# Reshaping a minibinder for a Pseudomonadota DNA-binding protein

Our starting design was a helical minibinder of 84 residues, set against a DNA-binding protein from Pseudomonadota, or possibly one domain of it.

The target: MTSNSEALTPEQVKQNLRAQGKTLKQVALENNLEPSDVYKVMNGSRKGLYGKGHEIAVLLGLKAKPETVS

The starting binder: SSLEERERSFVDSMFDIREDLDDWNDRDIVSIISLIFEEEFIIEDEERARRVIRRFVRLYRRSDLSVEEFARILFRAFVEAMFQ

Every structure and change in binding here came from computation, and none was seen in an experiment.

The binder's second helix lay along the target. Its I32, L35 and I36 covered a patch around target Y39, M42 and N43, its E38 paired with target K14, and its E39 hydrogen-bonded to the backbone of target L24. From the first helix and following loop, I17 rested on target S36, while D20 and W24 met target K40. The best-ranked binder at any moment was the working design, the parent of the next mutant. All mutations were in the binder.

## D28N + I32V + L35A + I36L

This mutant ranked far lower, and the model could not place it reliably. Binder I32 and I36 had lain against target Y39, and L35 against K14 and M42. Shortening two of these side chains may have hollowed out the interface.

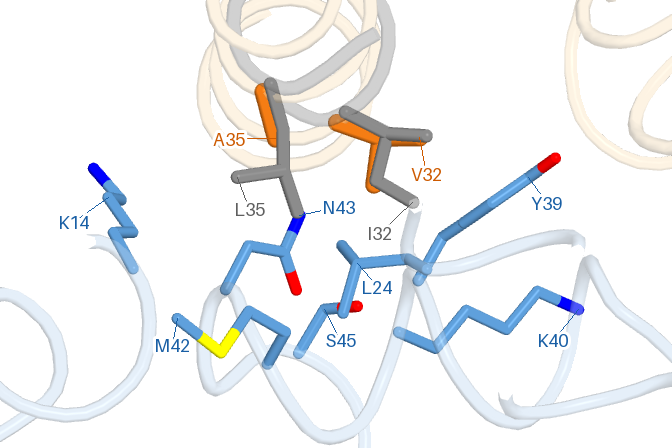
I32V and L35A near target K14, Y39, M42 and N43, with old side chains gray, new ones orange and target residues blue. These views use one predicted model apiece and draw its polar contacts as dashes; some don't hold up in repeat predictions, and the text doesn't count them.

## D28Y + I36L

The predicted effect was negative. The new tyrosine leaned on target N43 and S45, where aspartate had only grazed N43, and leucine still met Y39. However, binder I17 left target S36 and binder W24 left K47, perhaps outweighing the gain.

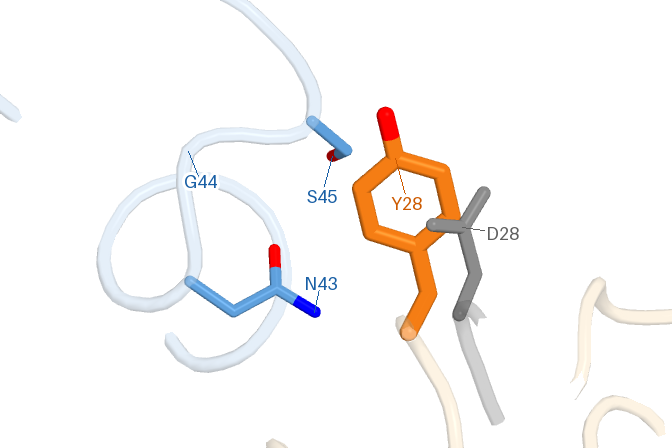
D28Y beside target N43, G44 and S45.

## W24Y + I32V

By the model, this pair was less likely to bind. Both side chains shrank and reached less of the target: position 24 kept K40 but lost S45 and K47, and position 32 kept Y39 but lost N43.

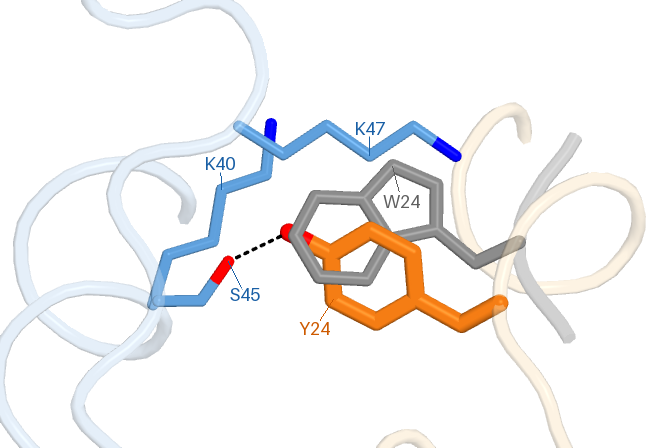
W24Y with target K40, S45 and K47.

## D12L + L35V

The ranking fell steeply, with no dependable pose. Binder D12 had only skimmed target K25, so suspicion fell on position 35, where a short, branched valine might not reach K14 and M42 as leucine had.

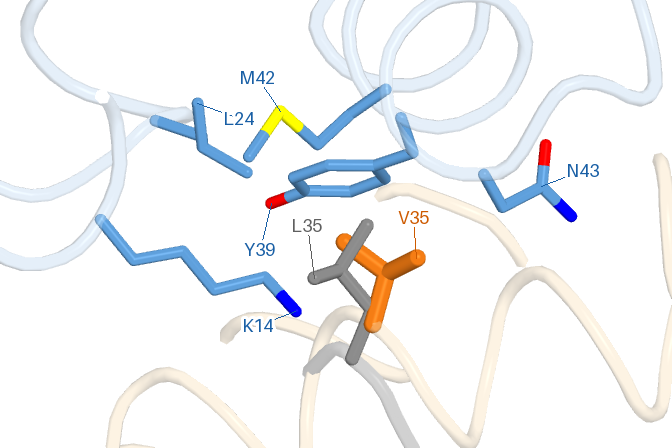
L35V among target K14, L24, Y39, M42 and N43.

## L35D + E39D

Here the predicted effect was strongly negative, and the placement uncertain. Aspartate at 35 put a charge where leucine had covered target M42, probably a costly burial. Whether the shorter acid at 39 still reached target L24 could not be judged.

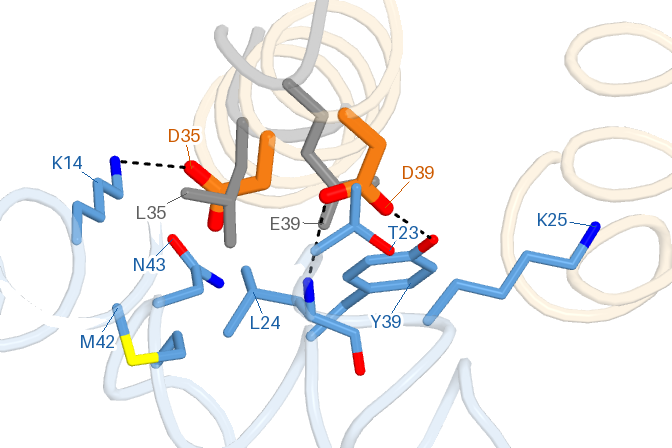
L35D and E39D with target K14, T23, L24, K25 and M42.

## I17Y + D20E + E38W + E39V

The model found this mutant much less likely to bind and gave no trustworthy complex. Tryptophan could not replace E38's salt bridge to target K14, nor could valine's side chain hydrogen-bond to L24. The first helix's contacts with target S36 and K40 were also at stake, so no single cause stood out.

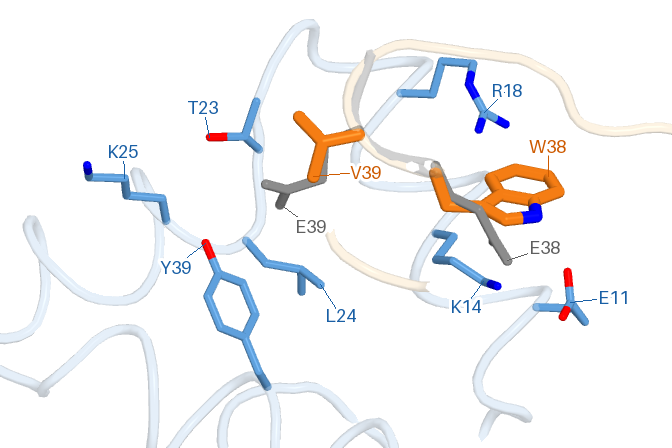
E38W and E39V laid onto the earlier design's pose, near target K14, R18, T23 and L24.

## I36V + E39D + E46K + Y60F

This mutant ranked higher and became the working design. Binder D39 hydrogen-bonded to the backbone of target L24 and now also to that of K25 and to Y39. Those backbone groups begin a helix, where exposed amides typically welcome a carboxylate.

On the third helix, E46K turned a repulsion with target E11 into a salt bridge, though it brought positive charge near K14. Binder V36 stayed on target Y39, binder I42 picked up R18, and F60 made no lasting contact. The credit belonged to the set.

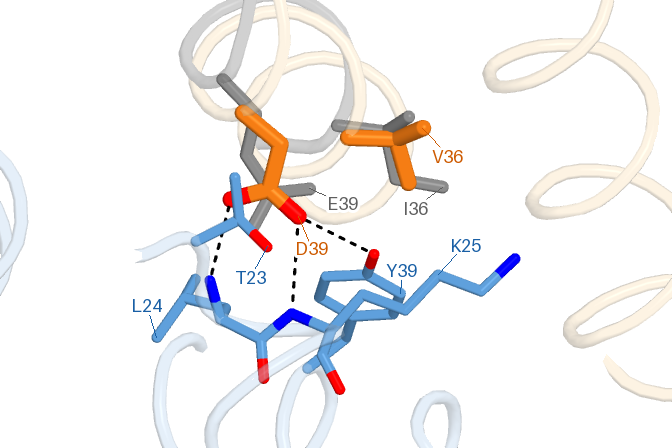
E39D and I36V facing target T23, L24, K25 and Y39.

## D12W + I17Y

A large negative effect was predicted. Tryptophan found no stable partner, while position 17 traded target Y39 for K40 and kept S36. Binder D16 also lost the salt bridge it had been making with target K25, suggesting that the added bulk had displaced the first helix.

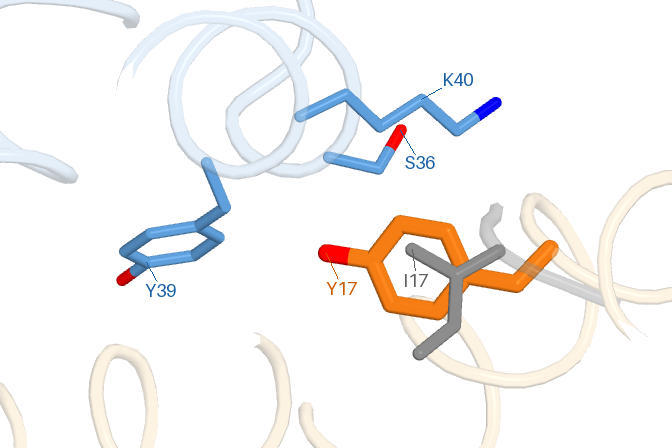
I17Y near target S36, Y39 and K40, with the old binder laid onto the new pose.

## D16G + D20S

This pair ranked lower. The two aspartates had formed salt bridges with target K25 and K40, and their small, neutral replacements hardly reached the target. New hydrogen bonds from binder S9 and S31 apparently did not compensate.

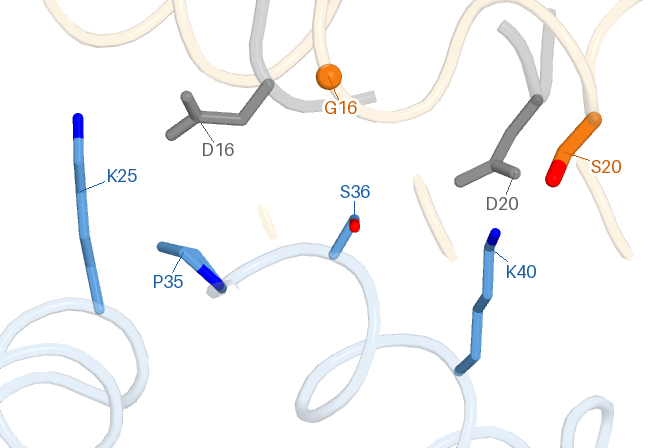
D16G and D20S opposite target K25, P35, S36 and K40.

## R8E + E40Y

The predicted effect was positive, and both mutations were carried forward. Neither original residue had held a contact, and afterwards Y40 merely brushed target K25. Binder E38 gained a salt bridge to target R18, which may have helped, but the contacts explained little.

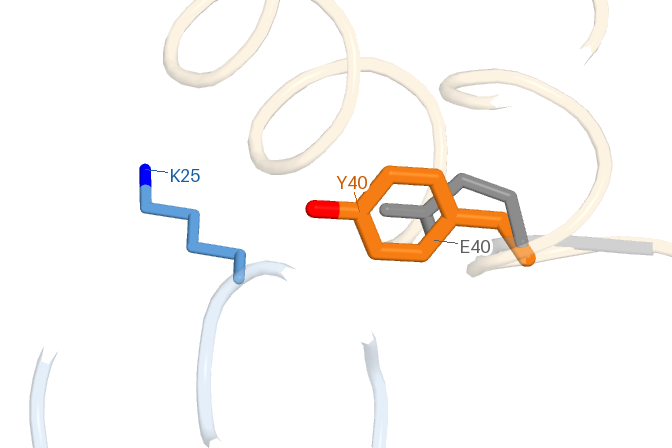
E40Y near target K25.

## I17Q + L35W

By the model, binding became far less likely. Glutamine retained target S36 and Y39. Tryptophan kept K14 and M42 and reached P10, but gave up Y39 and N43, as though too large for leucine's seat. The salt bridges from binder D16 to K25 and E38 to K14 also broke, although D39 now paired with K14.

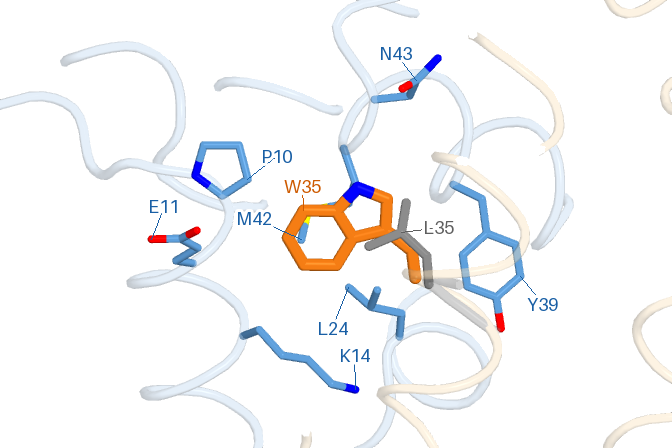
L35W among target P10, K14, Y39, M42 and N43.

## D16I + D23E + W24N + I32L

This mutant ranked below the working design. Isoleucine at 16 lay against target K25 and P35 but could not form the salt bridge. Asparagine at 24 let go of K40 and S45, leucine at 32 exchanged N43 for K40, and position 23 stayed out of contact. The lost charge pair was one plausible cause.

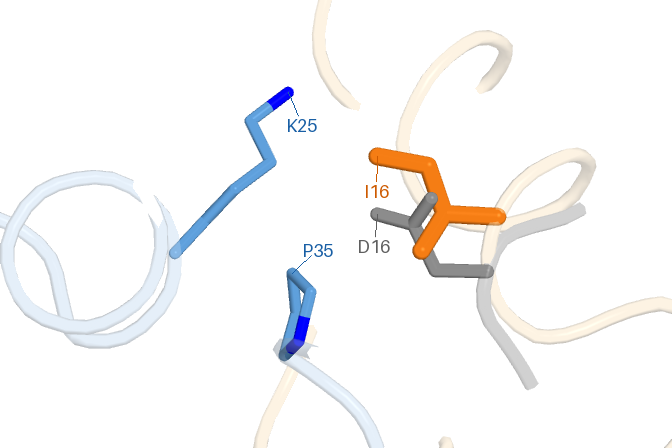
D16I against target K25 and P35.

## E19G + W24L

The model rated this pair more likely to bind, making it the working design. Position 19 had no steady contact before or after, and leucine only grazed target K40, where tryptophan had covered K40 and S45. Yet binder D20 gained a hydrogen bond to target S36, and binder S31 one to N43. The binder may have settled differently, and the large ring was evidently dispensable in this combination.

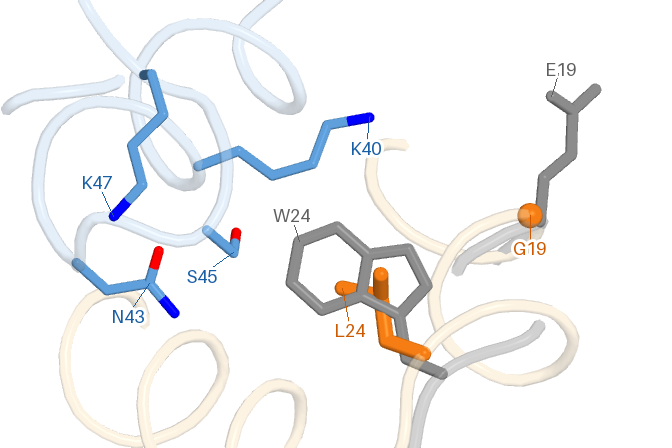
W24L and E19G with target K40, N43, S45 and K47.

## R6K + L65M

The predicted effect was essentially neutral, and the working design stood. Both were conservative swaps at positions that held no contact with the target in either form.

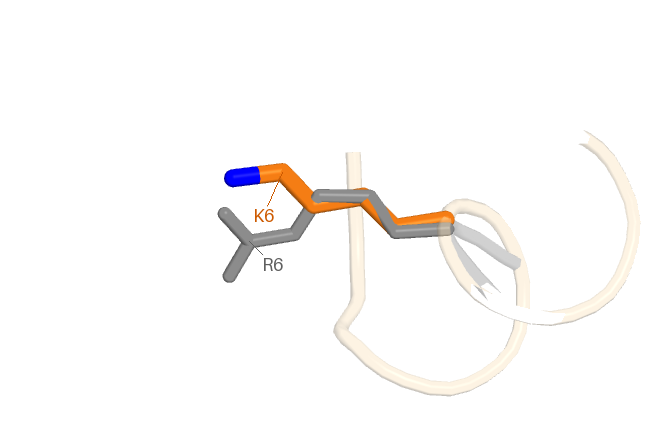
R6K, with no target residue close enough to draw.

## I17V + L35A + V36D + D39Y

This mutant ranked far lower and lacked a credible pose. All four original residues had touched target Y39. The mutations trimmed two hydrophobic side chains, charged a third, and removed the carboxylate that held the backbone of target L24 and K25. Any of these could have mattered.

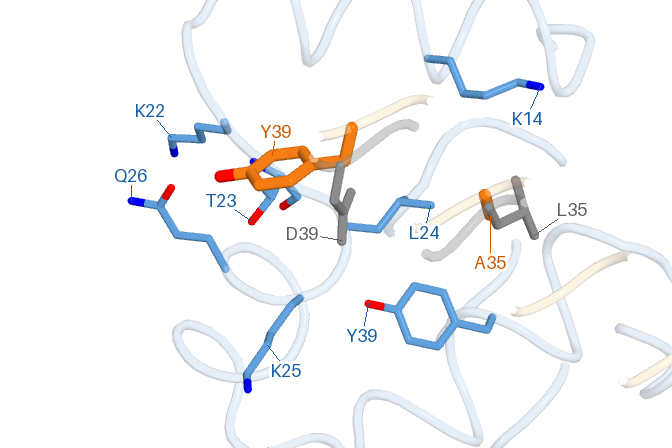
D39Y and L35A laid onto the earlier design's pose, near target K14, L24, K25 and Y39.

## I29T + S31N

The ranking hardly moved, so neither mutation was kept. Asparagine hydrogen-bonded to target N43 and rested against it just as serine had, while position 29 remained unengaged. An added hydrogen bond from binder D28 to N43 brought no clear predicted benefit.

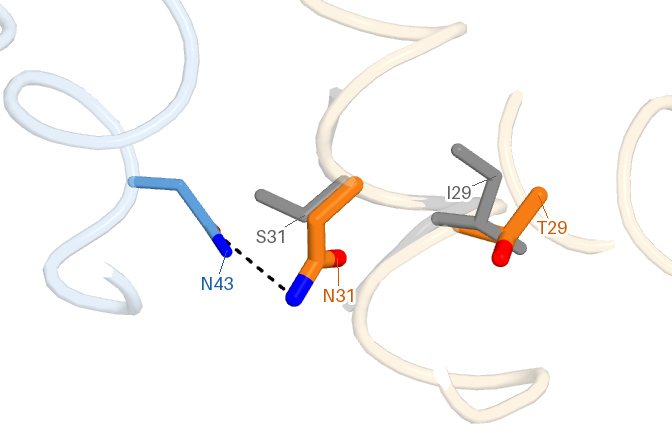
S31N and I29T near target N43.

## F15Q + D20Y + L35M + K46E

The predicted effect was sharply negative, and no reliable complex emerged. Tyrosine removed the charge that had paired D20 with target K40, and flexible methionine replaced the leucine nestled among target K14, L24, Y39, M42 and N43. Binder F15 had made no steady contact, and K46 had sat near the like charge of K14. Their separate effects could not be untangled.

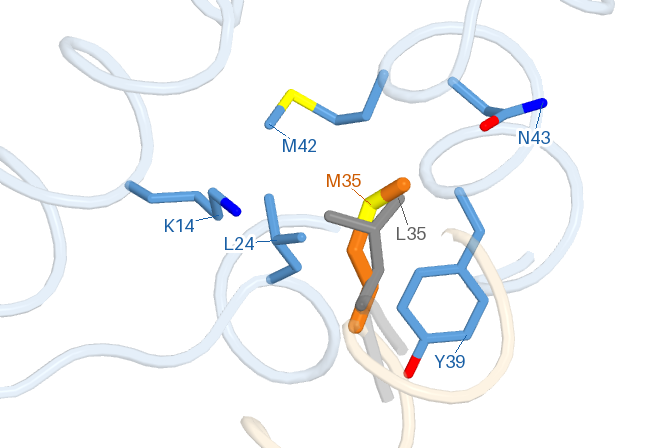
L35M surrounded by target K14, L24, Y39, M42 and N43.

## The final design and what the target favored

The best design overall carried R8E + E19G + W24L + I36V + E39D + E40Y + E46K + Y60F. It ranked far above the start, with a confidently predicted interface.

Its sequence: SSLEEREESFVDSMFDIRGDLDDLNDRDIVSIISLVFEDYFIIEDKERARRVIRRFVRLFRRSDLSVEEFARILFRAFVEAMFQ

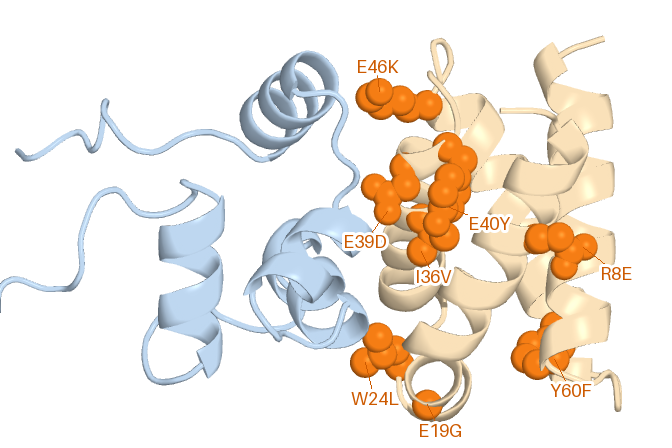
The final complex, with the target pale blue, the binder pale orange and side chains that differ from the start as orange spheres.

The predictions favored a compact hydrophobic center, with binder I17, I32, L35 and V36 gathered around target Y39. Every mutant that replaced L35 or I17 ranked far lower, although each also carried other mutations.

Around that center, the model favored acids: binder D16 for target K25, D20 for K40 and S36, E38 for K14, and a short aspartate at 39 for the backbone of L24 and K25. A small polar residue at 31, serine or asparagine, suited target N43, and binder I42 rested on R18. Evidence for lysine at 46 was weaker, since its salt bridge to target E11 was absent from the final complex.

The changes to avoid, by these predictions, were shrinking, enlarging or charging L35, putting a bulky ring at 17, and stripping the acids that faced the target's lysines.